# Design review: a minibinder against SecB

The binder covers a surface of the gammaproteobacterial protein export chaperone SecB where strands rich in acidic side chains meet an exposed phenylalanine and the polar end of a helix. All structures and binding outcomes here come from computation, not measurement.

Target sequence: MKQWDEIKSEFETDGSLRDIYVEDINLSIWNSFISEVKRSNYKVEFSHGDEGIELPDDLSTIKGLQQTNPTTLYIWLSEGIQLNCHFFVNTEIELDVSPHDIQSENSYIKLVNFLKWLAIVTNREVKLTHEGSQEMVILSVCK

Starting design, 92 residues: RKELVEEMKALIRKMIALMTKPKNRPLKKYFEHVLKALDESDDDDVDIELLEIFYNYAKQFAEKMKKDGDENADIAFELLDAFREVLAEFLQ

Predicted complex (target, then binder):
């Protein structure tokens, strides 16, 4: 695992985000992820359009909501670190984080702890990448 | 057919360019996802449902811009009208 001093240049602000991917999943893994988010101590909000509602129990319900308005799951790792979780496809979980939120060792450790948690929950490799460049991996975490 | 897909992508990119506020970040990511899906599809394998959902979301975004008094709301509606015309031609 890289130390903050070794990796902090990857979080220099340039107007772009950093993406988090979990690939090669299915509906069962998605639903397990949603369940574990609901069980977690993370502060979360779920939006359907402009309305905050309770995070549904499964992906199929969320995909149904997407017929009318966009859906986003917001996860706060701390007051200053916000992740956005999307629901684009059944085969992949995609989140993003602003490098503006990851400017210290403490915030970096919180991000890494989330990536480790996500790897455990999904039993999959978790990749942190540059925005829109799924092949440009900054950090990879396995269970 | 390929020309029409490229036209739709260009219009989506122009819509994305209007999304400069941080609150629009999740919706902007969705529009970028639509572009990626179009880039990865063959001309015969375009996901029409995805494009119709995009149109609906983009219309809601333009309506919100107008409600908020955003000076670019008219541009957003012009892009939507153009997109609908290209999509209609693509479906013929």
């Amino acid at each position: 695992m890289k130390q903050w001093d070794e990796i902090k240049s990857e979080f220099e602000t340039d107007g772009s985000l950093r993406d988090i991917y979990v690939e090669d999943i299915n509906l069962s893994i998605w639903n397990s992820f949603i369940s574990e988010v609901k069980r977690s101590n993370y502060k979360v909000e779920f939006s359907h359009g402009d309305e905050g509602i309770e995070l549904p129990d499964d992906l199929s319900t969320i995909k149904g909501l997407q017929q009318t308005n966009p859906t986003t799951l917001y996860i706060w790792l701390s007051e200053g670190i916000q992740l956005n979780c999307h629901f684009f496809v059944n085969t992949e979980i995609e989140l993003d984080v602003s490098p503006h939120d990851i400017q210290s060792e403490n915030s970096y450790i919180k991000l890494v702890n989330f990536l480790k948690w996500l790897a455990i929950v999904t039993n999959r490799e978790v990749k942190l990448t540059h925005e829109g460049s799924q092949e440009m991996v900054i950090l990879s975490v396995c269970k | 057919r390929k020309e029409l897909v490229e036209e739709m992508k260009a219009l989506i990119r122009k819509m994305i360019a209007l999304m400069t506020k941080p609150k629009n970040r999740p919706l902007k990511k969705y529009f970028e996802h639509v572009l990626k899906a179009l880039d990865e599809s063959d001309d015969d394998d375009v996901d029409i449902e995805l494009l119709e959902i995009f149109y609906n979301y983009a219309k809601q975004f333009a309506e919100k811009m107008k409600k908020d008094g955003d000076e670019n709301a008219d541009i957003a509606f012009e892009l939507l009208d153009a997109f609908r015309e290209v999509l209609a031609e693509f479906l013929q």

Binder helix 2 lies across the target's strands and loops, near Asp19, Phe88 and Glu94. Helix 3 meets target Gln66 to Pro70 and reaches Asp50. Every mutation is in the binder, and each variant is built on and compared with the baseline, the best design so far.

## Tyrosine 57 to glutamate

Tyr57 in helix 3 hydrogen-bonds to the target backbone at Gln66 and Asn69 and rests against Asn69 and Pro70. Glutamate makes predicted binding far weaker. No reliable pose emerges, plausibly because a carboxylate replaces neither the ring nor its hydrogen-bond donor.

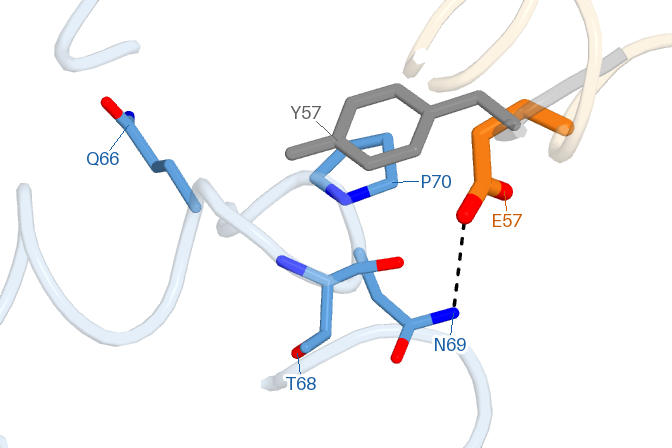
Tyrosine 57 to glutamate, with the old side chain gray, the new one orange, and target Gln66, Thr68, Asn69 and Pro70 blue. Throughout, dashed lines are the polar contacts of just the one model drawn; the text counts only contacts that most of the models share.

## Arginine 25 to lysine, asparagine 56 to phenylalanine

Arg25 in helix 2 leans on target Leu17, and Asn56 in helix 3 hydrogen-bonds to the backbone of target Thr68. This variant is predicted to bind far more weakly than the baseline. Its placement is uncertain, and although phenylalanine cannot keep that hydrogen bond, either mutation could be responsible.

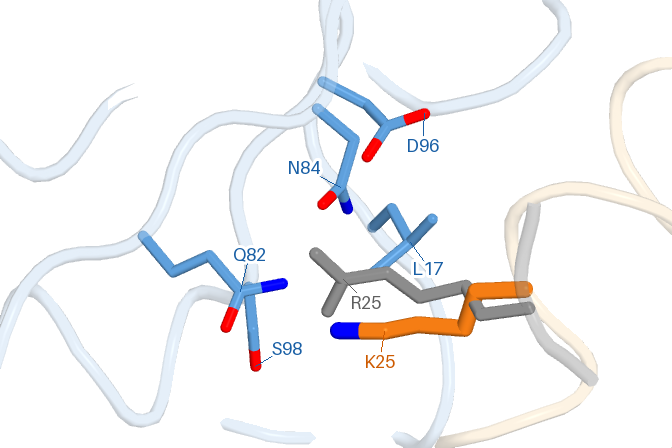
Arginine 25 to lysine, near target Leu17 and Asp96.

## Histidine 33 to valine

His33 in helix 2 lies against target Phe88. The binder with valine is a far weaker predicted hit than the baseline. It has no dependable pose, perhaps because valine is too short for Phe88 and poorly suited to a helix.

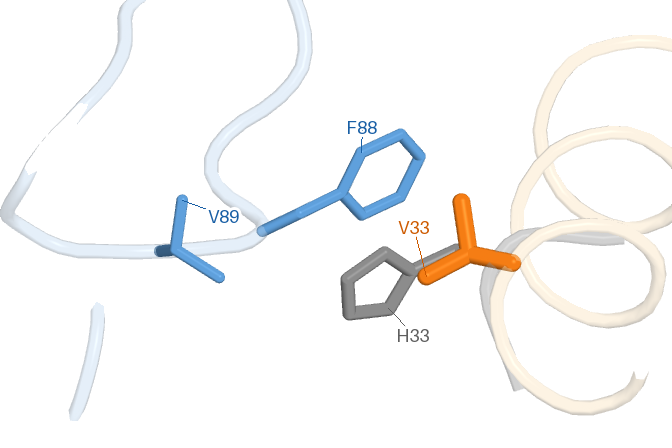
Histidine 33 to valine, beside target Phe88 and Val89.

## Lysine 64 to glutamate

Lys64 in helix 3 forms a salt bridge with target Asp50. Glutamate makes modelled binding far weaker. The binder cannot be placed confidently, and repulsion from Asp50 may contribute.

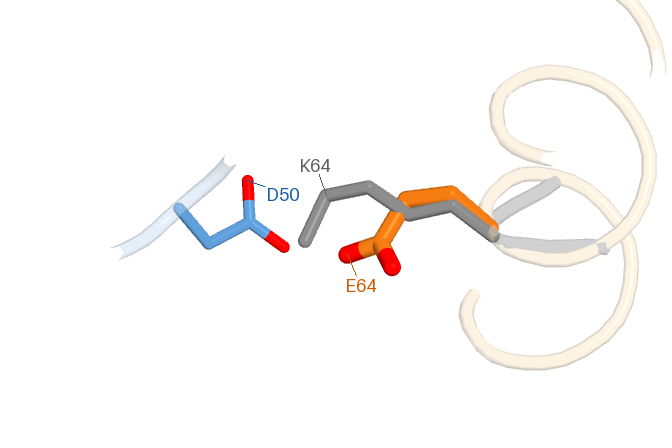
Lysine 64 to glutamate, laid onto the earlier design's pose near target Asp50.

## Glutamate 49 to arginine

Glu49 in helix 3 hydrogen-bonds to target Gln67. The arginine variant is expected to bind far more weakly than the baseline. Its docking is unresolved, possibly because arginine's side chain cannot accept a hydrogen bond as glutamate does.

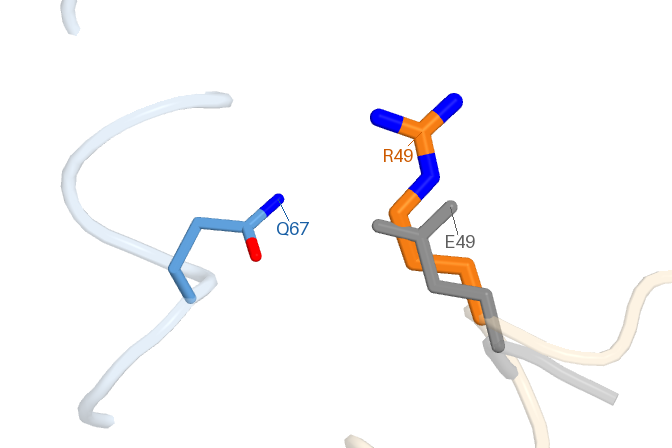
Glutamate 49 to arginine, beside target Gln67.

## Lysines 36 and 64 to glutamate

Lys36 in helix 2 hydrogen-bonds to target Gln134, while Lys64 pairs with target Asp50. With both glutamates, the binder is a far weaker computed hit. No trustworthy pose results. Added negative charge probably suits this acidic surface poorly, but the mutation at 64 is damaging enough alone to hide any effect at 36.

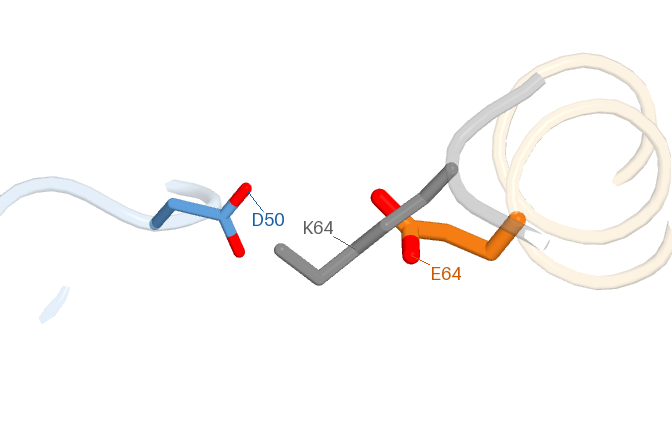
Lysine 64 to glutamate, with target Asp50.

## Leucine 27 to histidine

Leu27 in helix 2 sits against target Pro70. Histidine makes predicted binding far weaker. It only grazes target Asp50, while binder Tyr30 shifts from target Phe88 to Pro70 and binder Ile53 meets target Gln67. Binder Glu49 and Asn56 lose their hydrogen bonds, suggesting that the polar ring disturbs the seating of both helices.

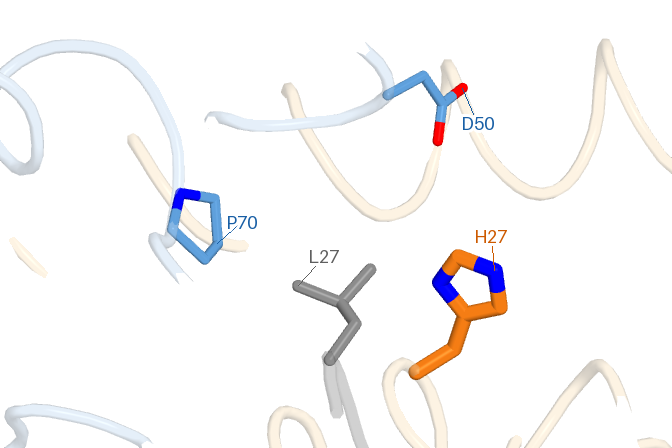
Leucine 27 to histidine, near target Asp50 and Pro70.

## Leucine 27 to isoleucine

Isoleucine replaces the same leucine against target Pro70. This variant is computed to bind far more weakly than the baseline. No convincing pose appears, which suggests that shape matters here as well as hydrophobicity.

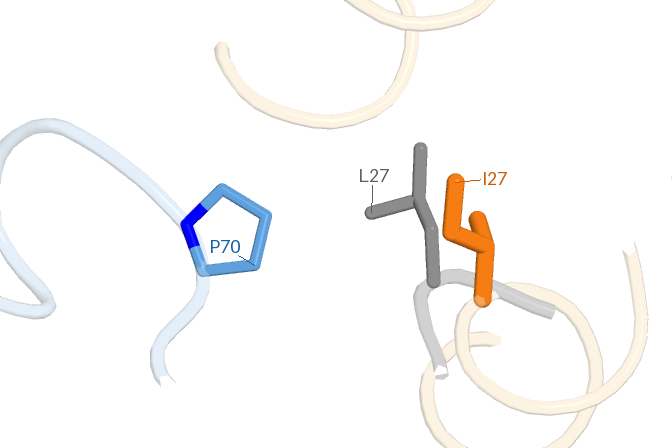
Leucine 27 to isoleucine, beside target Pro70.

## Arginine 25 to alanine, lysine 36 to arginine

Arg25 touches target Leu17, and Lys36 hydrogen-bonds to target Gln134. The binder with both mutations is a weaker predicted hit than the baseline. Arg36 forms a salt bridge with target Glu94, but Ala25 has no steady partner, and binder Asn56 and Lys64 lose their bonds to the target. The losses apparently outweigh the gain.

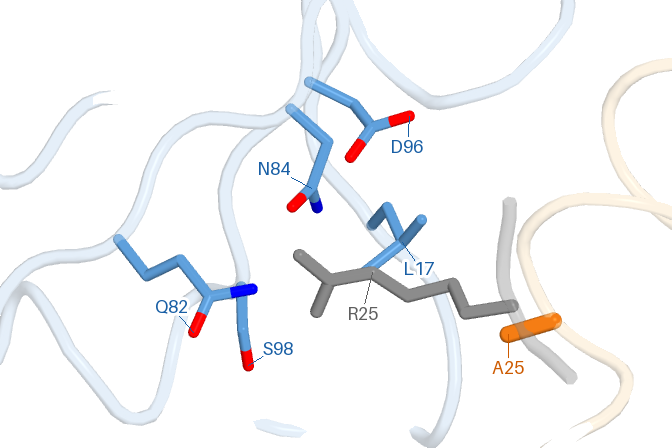
Arginine 25 to alanine, near target Leu17 and Asp96.

## Lysine 64 to tyrosine

Lys64 offers target Asp50 a positive charge. Tyrosine makes computed binding far weaker. The pose is uncertain, as with glutamate, pointing to the missing salt bridge as a shared cause.

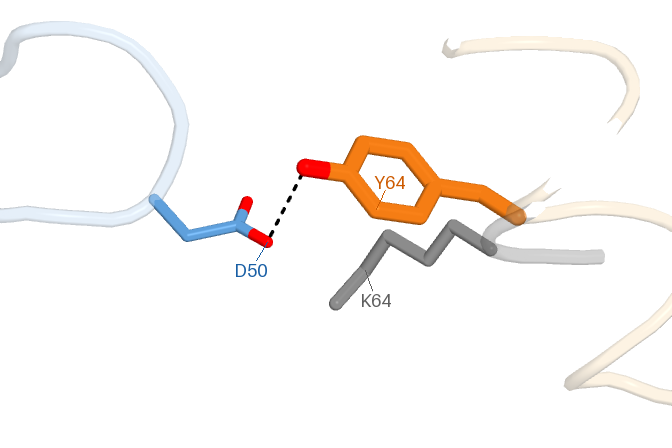
Lysine 64 to tyrosine, near target Asp50.

## Lysine 28 to arginine, histidine 33 to tyrosine

Lys28 in helix 2 has no lasting target contact, while His33 meets target Phe88. This variant is predicted to bind far more strongly, and both mutations enter the baseline.

Arg28 forms a salt bridge with target Glu131, Tyr33 covers target Val89 as well as Phe88, and binder Arg25 gains a hydrogen bond to the backbone of target Asp96. Arginine's reach and tyrosine's broader ring may both help, but their shares cannot be separated.

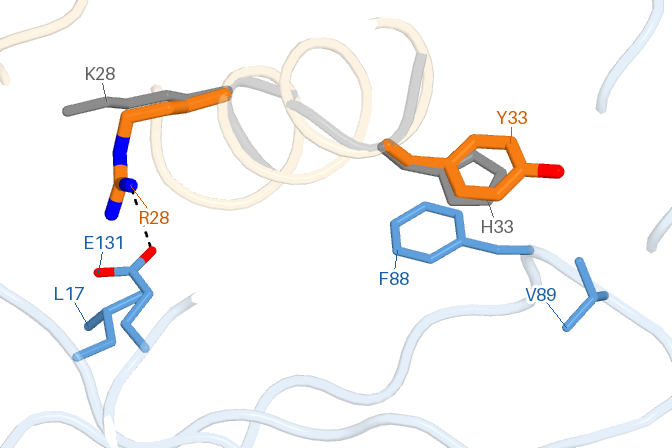
Histidine 33 to tyrosine and lysine 28 to arginine, with target Leu17, Phe88, Val89 and Glu131.

## Arginine 28 to asparagine

Arg28 now pairs with target Glu131. The binder with asparagine is a far weaker modelled hit than the baseline. It lacks a reliable pose, and a short, neutral side chain presumably cannot hold Glu131.

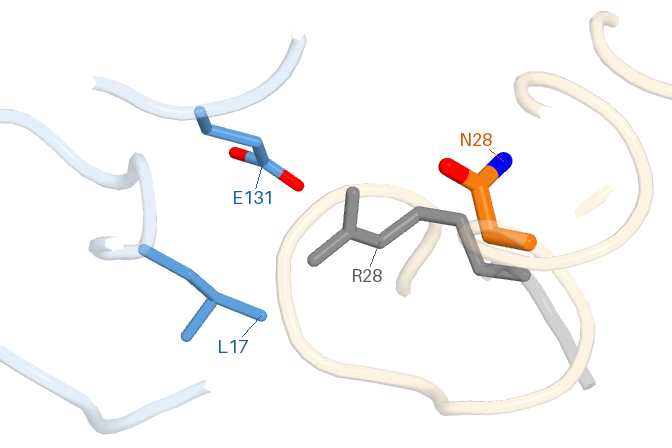
Arginine 28 to asparagine, near target Leu17 and Glu131.

## Tyrosine 57 to alanine, lysine 64 to serine

Tyr57 engages target Gln66, Asn69 and Pro70, and Lys64 pairs with target Asp50. Together the mutations make predicted binding far weaker. Ala57 keeps only Pro70, Ser64 has no steady partner, and binder Arg25 and Glu49 lose polar contacts. Binder Tyr30 reaches Pro70 and Tyr33 bonds to the backbone of target Phe88, but this seems too little to offset a loosened helix 3.

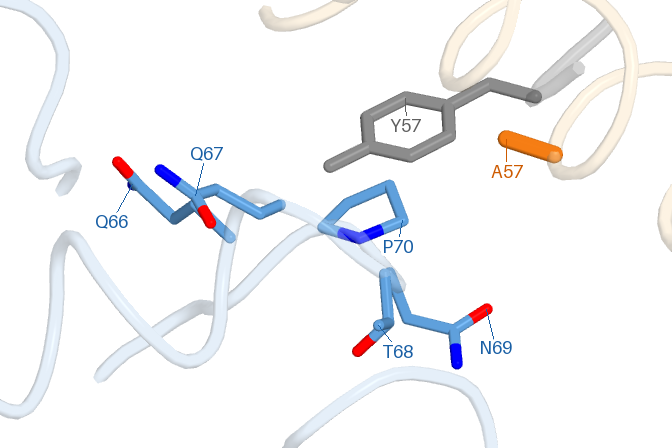
Tyrosine 57 to alanine, beside target Gln66 to Pro70.

## Proline 26 to lysine, arginine 28 to lysine

Pro26 in helix 2 rests on target Thr72 and Tyr74, and Arg28 pairs with target Glu131. This variant is expected to bind far more weakly than the baseline. It docks differently, with Lys26 forming salt bridges to target Asp19, Glu94 and Asp96, and Lys28 left unpaired. Lys26 may compete for acids that binder Lys29 already uses, although neither mutation is isolated.

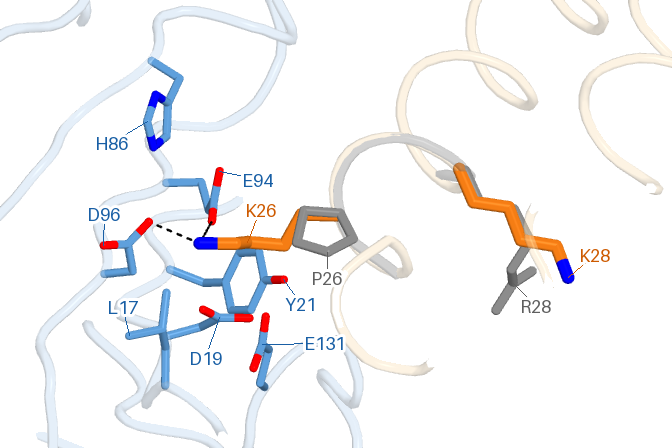
Proline 26 and arginine 28 to lysine, with the old binder laid onto the new pose near target Asp19, Glu94, Asp96 and Glu131.

## Proline 26 to valine, tyrosine 57 to histidine

Pro26 contacts target Thr72 and Tyr74, while Tyr57 bonds to the target backbone at Gln66 and Asn69. With both mutations, the binder is a far weaker predicted hit. Its position is unresolved. Histidine may fall short of that backbone, but valine could also contribute.

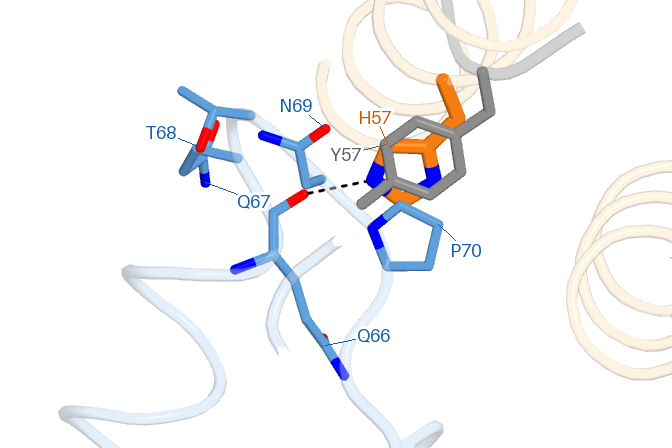
Tyrosine 57 to histidine, beside target Gln66 to Pro70.

## Lysine 29 to alanine, tyrosine 57 to phenylalanine

Lys29 in helix 2 forms salt bridges with target Asp19, Glu94 and Glu131 and lies against His86. Tyr57 bonds to the target backbone. The mutations make modelled binding far weaker.

Ala29 still touches His86, Phe57 nestles against target Gln66 and Thr68 to Pro70, and binder Lys36 gains a salt bridge with target Glu92. Both mutated sites keep packing but lose their polar bonds, suggesting that packing is insufficient at one or both.

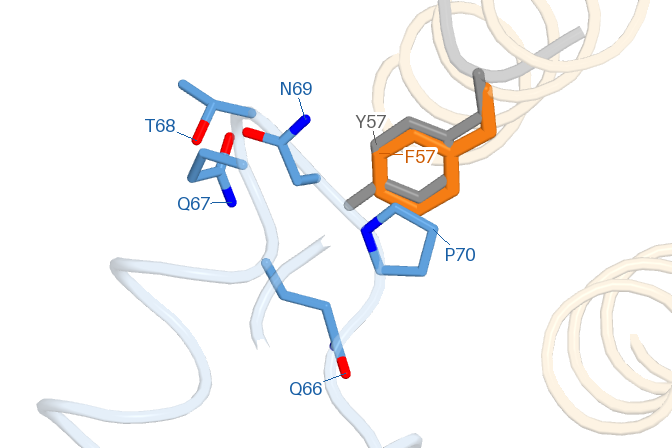
Tyrosine 57 to phenylalanine, beside target Gln66 to Pro70.

## Lysine 29 to aspartate, tyrosine 57 to valine

Lys29 sits among the target's acids, and Tyr57 spans target Gln66, Asn69 and Pro70. This variant is computed to bind far more weakly than the baseline. The pose changes, leaving Asp29 without a stable contact and Val57 just brushing Asn69. Charge repulsion and the missing ring are both plausible causes.

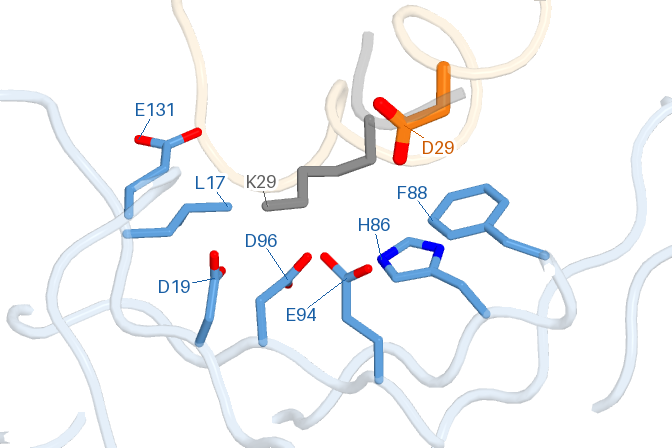
Lysine 29 to aspartate, near target Asp19, His86, Glu94 and Glu131.

## Proline 26 to asparagine

Pro26 lies on target Thr72 and Tyr74 without hydrogen-bonding to them. The binder with asparagine is a stronger predicted hit and becomes the baseline.

Asn26 hydrogen-bonds to target Thr72, Tyr74 and Asn84 and fits against Thr72 and His86. Its compact, neutral amide probably satisfies polar groups that proline cannot. Elsewhere, binder Lys36 gains a salt bridge with target Glu92, and binder Leu27 leaves target Pro70.

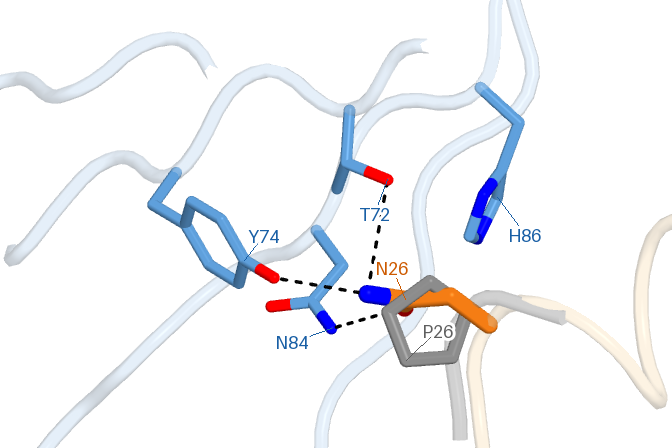
Proline 26 to asparagine, with target Thr72, Tyr74, Asn84 and His86.

## Alanine 58 to methionine

Ala58 in helix 3 makes no persistent target contact. Methionine leaves predicted binding about the same, so alanine stays. Met58 also finds no partner, which probably explains the result, although binder Lys36 loses its salt bridge with target Glu92.

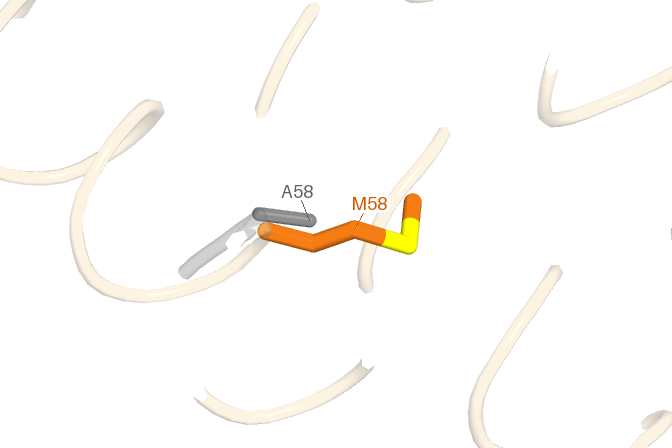
Alanine 58 to methionine, with no target residue close enough to draw.

## The final design and what the target wants

The best design carries proline 26 to asparagine, lysine 28 to arginine and histidine 33 to tyrosine. It has a confidently modelled interface and is predicted to bind far more strongly than the start.

Final sequence: RKELVEEMKALIRKMIALMTKPKNRNLRKYFEYVLKALDESDDDDVDIELLEIFYNYAKQFAEKMKKDGDENADIAFELLDAFREVLAEFLQ

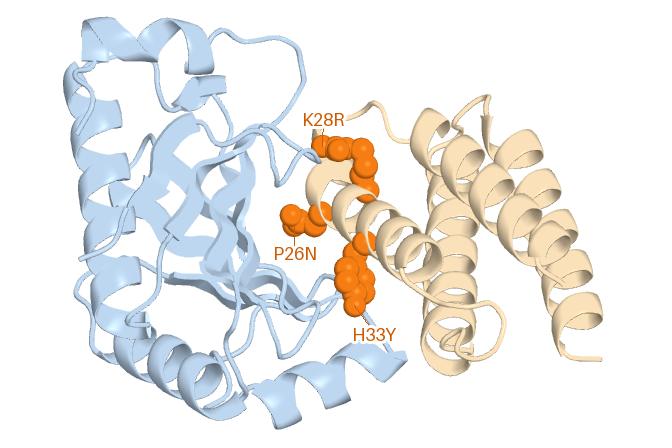
The final complex, with the target pale blue, the binder pale orange and the side chains that differ from the start as orange spheres.

On binder helix 2, the predictions favor long, positive side chains facing the target's acids: Arg25 at Asp96, Arg28 at Glu131, and Lys29 among Asp19, Glu94 and Glu131. They also favor a small amide at 26 for target Thr72, Tyr74 and Asn84, and an aromatic ring at 33 over target Phe88 and Val89. Binder Tyr30 and Lys36 add contacts, though Tyr30 is untested and positions 25, 29 and 36 change only in paired mutations.

On helix 3, the predictions favor keeping Glu49 for target Gln67, Tyr57 for both packing and backbone hydrogen bonds, and Lys64 for target Asp50, with binder Asn56 and Gln60 bonding to the backbone of target Thr68. They argue against replacing the interface lysines with acids, shortening Arg28 or Tyr57, and exchanging Leu27 even for its isomer. New salt bridges appear to be a poor trade when they come with a shifted pose or the loss of established polar contacts.